# Antibody substitutions at the surface of a BLUF domain protein

The target is a BLUF domain-containing protein from Azovibrio restrictus.

Target sequence: MTTELIHLIYCSTATHEMSEAELLALLAVARAQNPLLRLTGMLLYGGGVFLQVLEGPAASVDMLYKKLERDPRHHSLFLLEREPIRERSFPDWSMGFHYVDTNSPAGADFAGAFSLRQPGQGLDKPDIRPGIALEILRQFARSQR

Starting antibody Fv, numbered sequentially along each chain: VH: QVQLQESGPGLVAPSQSLSITCTVSGFSLTYHDVNWVRQPPGKGLEWLGMIWAIGSTNYNSALKSRLSISKDNSKSQVFLKMNSLHTDDTARYYCARARLGAMAYWGQGTTVTVSS VL: DIVLTQSPASLSASVGETVTITCRASGNTRFLLAWYQQKQGKSPQLLVYYTSNLADGVPSRFSGSGSGTQYSLKINSLQPDDFGSYYCQHLGNHSTFGGGTKLEIK

Folding the sequences together gives this model.
């Protein structure tokens, strides 16, 4: 029961515009801790808005979400989906990252404004599996332009 | 198939309480959020509140002191209670299931008239 | 709470015309803006979610757009079935609807 594979997708508002250093720091923590909890996912940020997909055992996902609800770096968390899944959309990513450059007219697919991405990160990578989570991320990216 | 059906009292006197039950089928309340919306005769839609799959609630700020939303997952029922009714609370009351945050599935609504 | 101001409140148009309905938000909607159609005597039906994504079964002549605080619903080549009321909605912890737009046949 507690090992059921789920995904959780939420949107939140950053308490301030996140700097590159702040984004790198939060990603470093997530990338170190998520493998220990068998978590994978993707984080999008732009225009003061976070969108995140978390995948893993239900207990691990729910525990992390409760912790995120208390994180002072964001507020107004809005849960978009929490569902059982058969397979991960981001199986090789402890936490992928994609920045939405709201000031770039050429930023249709997260053309990178700065180097927060690990090599090969992004929504168009070949090792990202299709599914509703990826579609939501693409919709968010389009809506932030 | 996803279905929602509202059941309410029809006619209620002012100062009394309103109770409406939303009975759902074709989906589980443990995975899906439910919203309540009302529409006064000839007027627009007003969001009343919601209950998350995990059981927490959010309410319309102007009505929060008078509203309560709860559910019974095992009975597939969501409940709306509104206290201290006014004639202005006369409306058609809907429950709706969110999909991806948006209300993709609506009940038929139930009309509640607040009149002495 | 985010206030949504919809305009126009009422719009007359002929079959075959293209119309645009707007929704202005008092704050950042985080792309979580939806559009609904309501025909007289019926429940609302979702048309667009997340600003620009069509709900299942919605014809491609409907399109949503916008960013920041300005959002639009465009209906190309109006059909008789398109006449009715339209509402925008902000999806959030304290959700809100716009005041509505009644689209009538000219």
């Amino acid at each position: 029961m507690t090992t059921e594979l789920i995904h959780l997708i939420y949107c939140s508002t950053a308490t301030h515009e996140m700097s590159e250093a702040e984004l790198l720091a939060l990603l470093a923590v997530a990338r170190a801790q998520n493998p220990l909890l068998r978590l994978t996912g993707m984080l999008l940020y732009g225009g003061g808005v976070f969108l995140q997909v978390l995948e893993g055992p239900a207990a691990s996902v729910d525990m992390l979400y409760k912790k995120l609800e208390r994180d002072p770096r964001h507020h107004s968390l809005f849960l978009l989906e929490r569902e059982p899944i058969r397979e991960r959309s981001f199986p090789d990513w402890s936490m992928g990252f994609h920045y939405v450059d709201t000031n770039s007219p050429a930023g249709a697919d997260f053309a990178g404004a700065f180097s927060l991405r690990q090599p090969g990160q992004g929504l168009d990578k070949p090792d990202i599996r299709p599914g509703i989570a990826l579609e939501i991320l693409r919709q968010f990216a389009r809506s932030q332009r | 198939q996803v279905q929602l059906q509202e059941s309410g009292p029809g006619l209620v006197a002012p100062s009394q309480s309103l109770s409406i039950t939303c009975t759902v089928s074709g989906f589980s309340l443990t995975y899906h959020d439910v919203n309540w919306v009302r529409q006064p005769p000839g007027k627009g839609l007003e969001w009343l509140g919601m209950i998350w799959a995990i059981g927490s609630t959010n309410y319309n700020s102007a009505l929060k002191s008078r509203l309560s939303i709860s559910k019974d997952n095992s009975k597939s029922q969501v409940f709306l209670k509104m206290n201290s009714l006014h004639t202005d609370d006369t409306a058609r009351y809907y429950c709706a299931r969110a999909r991806l945050g948006a209300m993709a599935y609506w009940g038929q609504g139930t009309t509640v008239t607040v009149s002495s | 709470d985010i206030v949504l101001t919809q305009s126009p409140a009422s719009l007359s148009a002929s079959v075959g015309e293209t119309v645009t309905i707007t929704c202005r938000a008092s704050g950042n909607t985080r792309f979580l803006l939806a559009w609904y159609q309501q025909k007289q005597g019926k429940s609302p039906q979702l048309l667009v979610y997340y600003t620009s994504n069509l709900a299942d079964g919605v014809p491609s002549r409907f399109s949503g757009s916008g960013s920041g605080t300005q959002y639009s619903l465009k209906i190309n080549s109006l059909q008789p079935d398109d006449f009715g009321s339209y509402y925008c909605q902000h999806l959030g912890n304290h959700s809100t609807f716009g005041g509505g737009t009644k689209l009538e046949i000219k």

Nothing here is measured; every structure and every effect on binding is a prediction.

## The light chain and heavy-chain CDR-H1

The first step makes two light-chain substitutions, Y to N at position 49 and L to W at position 91. The variant ranks far lower than the starting design, which remains the baseline. Light-chain L91 rests against target F78, while the framework residue Y49 has no lasting target contact. The model cannot place the variant reliably. Tryptophan may crowd F78, or losing the tyrosine may unsettle neighbouring loops.

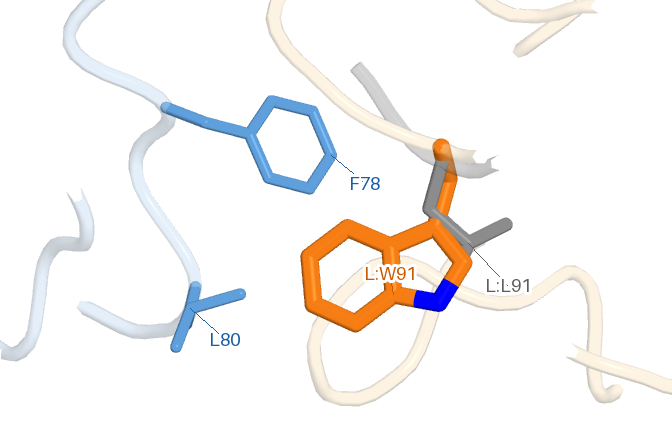
Light-chain L to W at position 91, overlaid on the baseline pose, with the old side chain gray, the new one orange and target F78 and L80 blue. Here and below, any dashes link polar atoms that lie close in one sampled model; a bond that most other predictions lack is treated as absent in the text.

The next step combines heavy-chain Y to R at position 31 with light-chain F to Y at position 31. Binding is predicted to weaken greatly, and neither is kept. In the baseline, heavy-chain Y31 lies against target P84, and light-chain F31 against target F140 and S143. The variant has no dependable pose. Both positions become more polar, which may suit these contacts poorly.

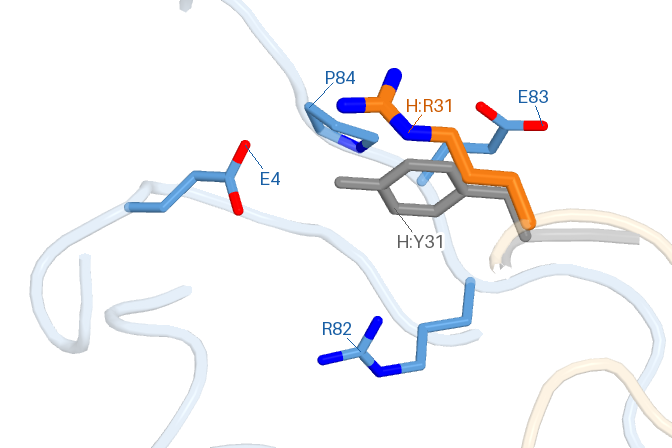
Heavy-chain Y to R at position 31, overlaid on the baseline pose near target E4, R82, E83 and P84.

Two heavy-chain substitutions follow, Y to W at position 31 and A to S at position 53. This design is predicted to bind more tightly and becomes the baseline. Where tyrosine meets only target P84, tryptophan also reaches E4, I6, R82 and E83. Heavy-chain position 53 makes no persistent contact before or after. The broader indole ring is the likelier explanation, though the pair is not separated.

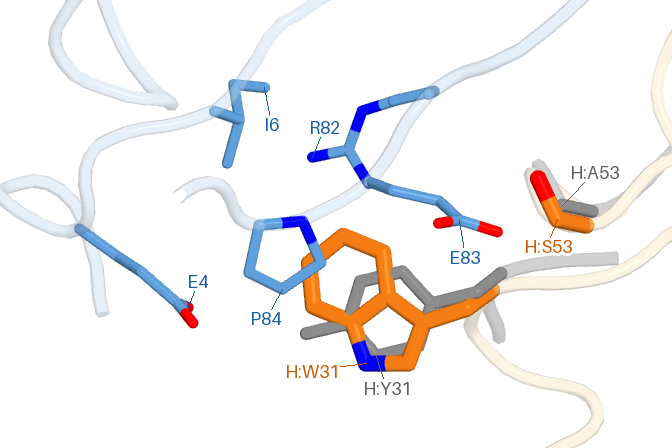
Heavy-chain Y to W at position 31 and A to S at position 53, with target E4, I6, R82, E83 and P84.

## Light-chain CDR-L1 and CDR-L3

Light-chain F to L at position 31 makes the antibody much less likely to bind, by the model, so phenylalanine stays. Leucine keeps the contact with target S143 but loses F140, and the pose shifts. This suggests that contact between the two aromatic rings helps seat the light chain against the target helix.

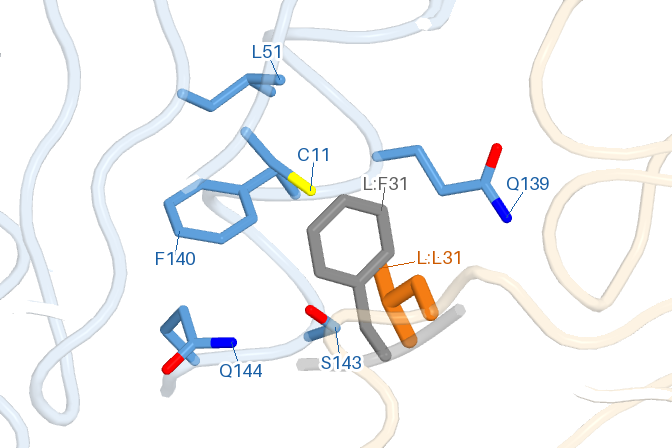
Light-chain F to L at position 31, among target residues including C11, F140 and S143.

Another light-chain step pairs F to Y at position 31 with L to G at position 91. It ranks far lower and is dropped. With no trustworthy pose, only the old contacts offer clues. Glycine removes the side chain that meets target F78, while tyrosine adds a hydroxyl to the ring beside target F140 and S143. Either could be responsible.

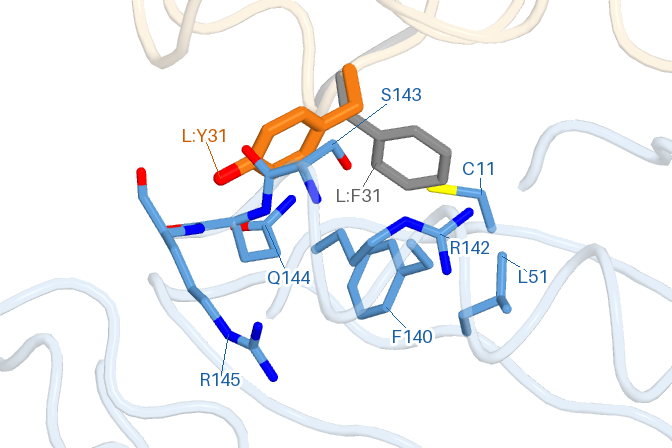
Light-chain F to Y at position 31, overlaid on the baseline pose near target C11, F140 and S143.

Light-chain G to D at position 92 is predicted to weaken binding sharply, leaving the baseline unchanged. The glycine only grazes target F78, and the aspartate variant cannot be placed with confidence. A carboxylate may be unwelcome beside that nonpolar ring, or the loop may need glycine's backbone freedom.

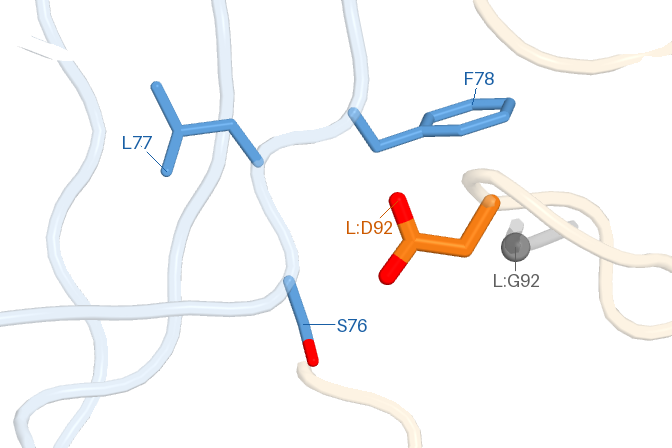
Light-chain G to D at position 92, overlaid on the baseline pose beside target S76, L77 and F78.

## The target's F78 strand and I136 helix

With heavy-chain L to V at position 100, the antibody is predicted to bind much more weakly, and leucine is retained. Heavy-chain L100 nestles against target I132 and I136, whereas the valine variant finds no convincing pose. Valine is also hydrophobic, but it is shorter and branches closer to the backbone, so reach and shape probably matter here.

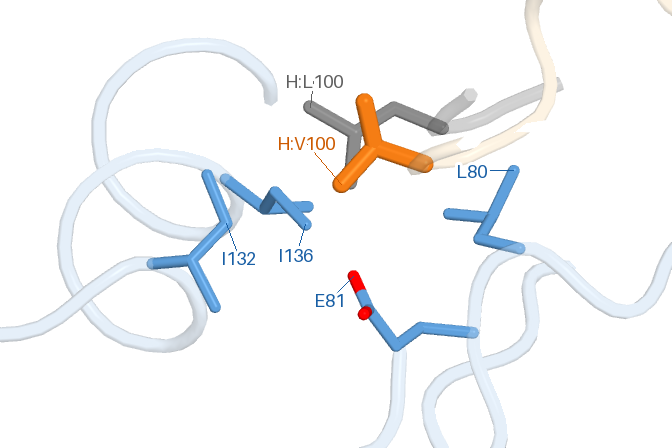
Heavy-chain L to V at position 100, with target L80, E81, I132 and I136.

The following step joins heavy-chain H to K at position 32 with light-chain G to E at position 92. The pair ranks far below the baseline and is set aside. Beforehand, the histidine brushes target E83 and the glycine brushes target F78; afterwards, the pose is uncertain. The earlier aspartate result casts suspicion on the glutamate, but this step alone cannot divide the blame.

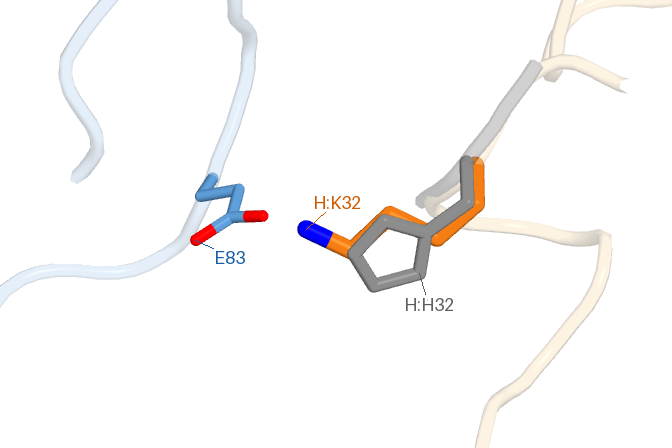
Heavy-chain H to K at position 32, overlaid on the baseline pose beside target E83.

Next come light-chain R to I at position 30 and Y to F at position 50. The model finds this variant less likely to bind, and the baseline holds. Light-chain R30 lies against target C11 and V49 and hydrogen-bonds to T13 and the S76 backbone; isoleucine keeps only V49. Light-chain Y50 skims target L80, I136, Q139 and S143, while phenylalanine settles against L80 and Q139. Losing the arginine's hydrogen bonds is a plausible cost, although neither substitution is tested alone.

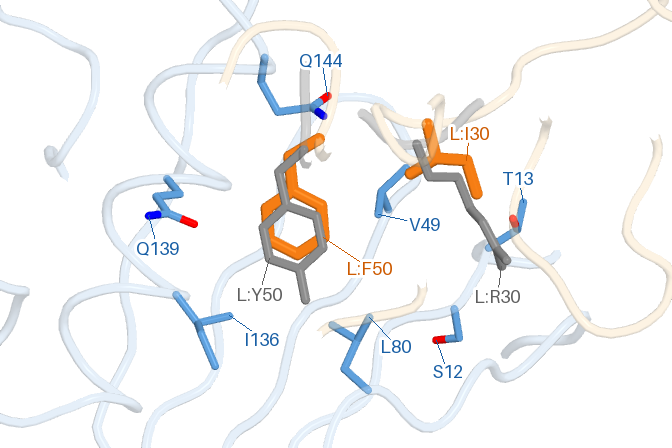
Light-chain R to I at position 30 and Y to F at position 50, with target residues including T13, V49, L80 and Q139.

Light-chain L to R at position 91 ranks far lower and is not carried forward. The contacts do not explain this: arginine still meets target F78, while heavy-chain H32 gains contact with target E83 and light-chain L32 with target L80. One possibility is that partly burying a charge costs more than those contacts return.

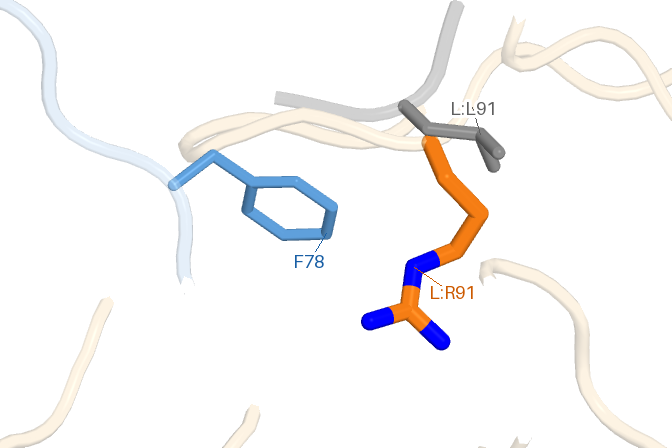
Light-chain L to R at position 91, beside target F78.

Heavy-chain G to T at position 101 is predicted to weaken binding greatly, so glycine remains. It sits in light contact with target F78 and L80, and the threonine variant has no reliable placement. There may be too little room for a branched side chain, or the loop may change shape.

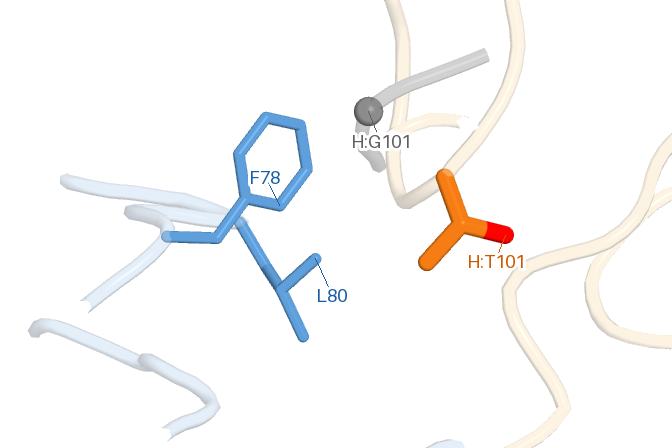
Heavy-chain G to T at position 101, overlaid on the baseline pose near target F78 and L80.

The next step couples heavy-chain L to E at position 100 with light-chain N to D at position 53. By the model, binding becomes far less likely, and both are discarded. In the baseline, the leucine touches target I132 and I136, and the asparagine touches target Q139. The variant's pose is unresolved. Glutamate would bring charge to a hydrophobic patch, and aspartate lacks asparagine's hydrogen-bond donor, so both may contribute.

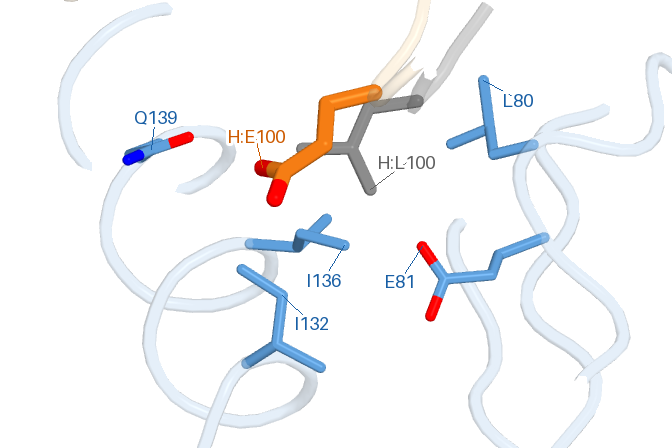
Heavy-chain L to E at position 100, overlaid on the baseline pose near target L80, E81, I132, I136 and Q139.

## Heavy-chain CDR-H1 and CDR-H2

Heavy-chain H to K at position 32 now appears alone. It is predicted to strengthen binding and joins the baseline. Histidine's glancing contact with target E83 becomes a salt bridge, which fits lysine's longer reach and positive charge. The earlier paired loss therefore points to glutamate at light-chain position 92, showing how one substitution can mask another's benefit.

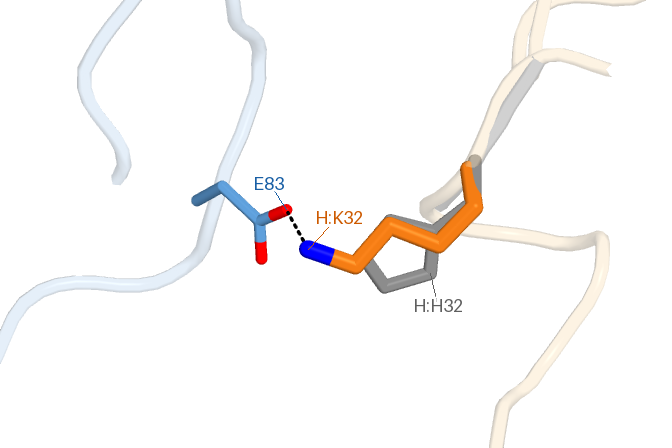
Heavy-chain H to K at position 32, beside target E83.

Heavy-chain W to Q at position 52 comes together with I to L at position 54. The design ranks higher, and both are kept. Tryptophan lies against target F78 and L79, whereas glutamine only brushes L79. Leucine retains isoleucine's contact with target R82 and adds D62. Elsewhere, the heavy-chain T30 backbone gains a hydrogen bond to target R82 and heavy-chain M50 meets target F78, while light-chain N93 loses its hydrogen bond to the target L77 backbone. The benefit may come from this wider rearrangement and cannot be assigned to either substitution.

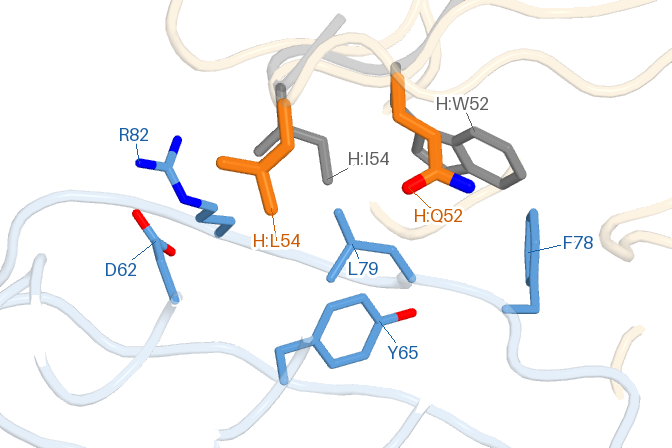
Heavy-chain W to Q at position 52 and I to L at position 54, with target D62, Y65, F78, L79 and R82.

## The whole interface

The best design carries heavy-chain W31, K32, Q52, S53 and L54 with the original light chain. It ranks far higher than the start, and its interface is predicted with confidence.

Final sequence: VH: QVQLQESGPGLVAPSQSLSITCTVSGFSLTWKDVNWVRQPPGKGLEWLGMIQSLGSTNYNSALKSRLSISKDNSKSQVFLKMNSLHTDDTARYYCARARLGAMAYWGQGTTVTVSS VL: DIVLTQSPASLSASVGETVTITCRASGNTRFLLAWYQQKQGKSPQLLVYYTSNLADGVPSRFSGSGSGTQYSLKINSLQPDDFGSYYCQHLGNHSTFGGGTKLEIK

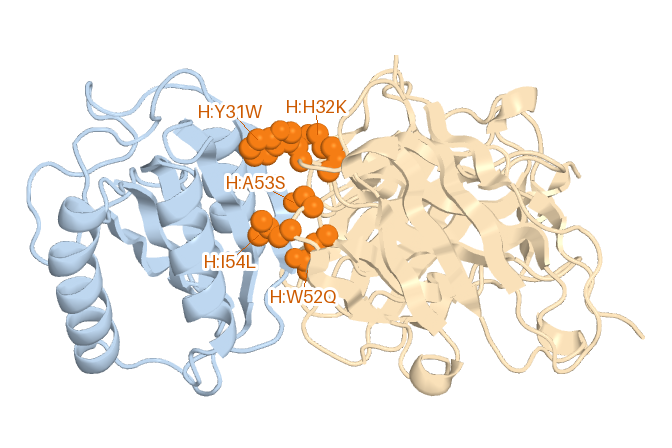
The final complex, with the target pale blue, the antibody pale orange and side chains that differ from the start as orange spheres.

In the heavy chain, the predictions favor a broad aromatic ring at position 31 against target I6 and R82 through P84, a positive charge at 32 for target E83, and leucine at 100 beside target I132. Glutamine at 52 and leucine at 54 are favored as a pair.

In the light chain, they favor arginine at 30 for hydrogen bonds to target T13 and S76, phenylalanine at 31 against target F140, and leucine at 91 against target F78.

They disfavor shortening heavy-chain L100, removing the ring of light-chain F31, replacing the glycines at heavy-chain 101 and light-chain 92, and bringing charged side chains close to target F78.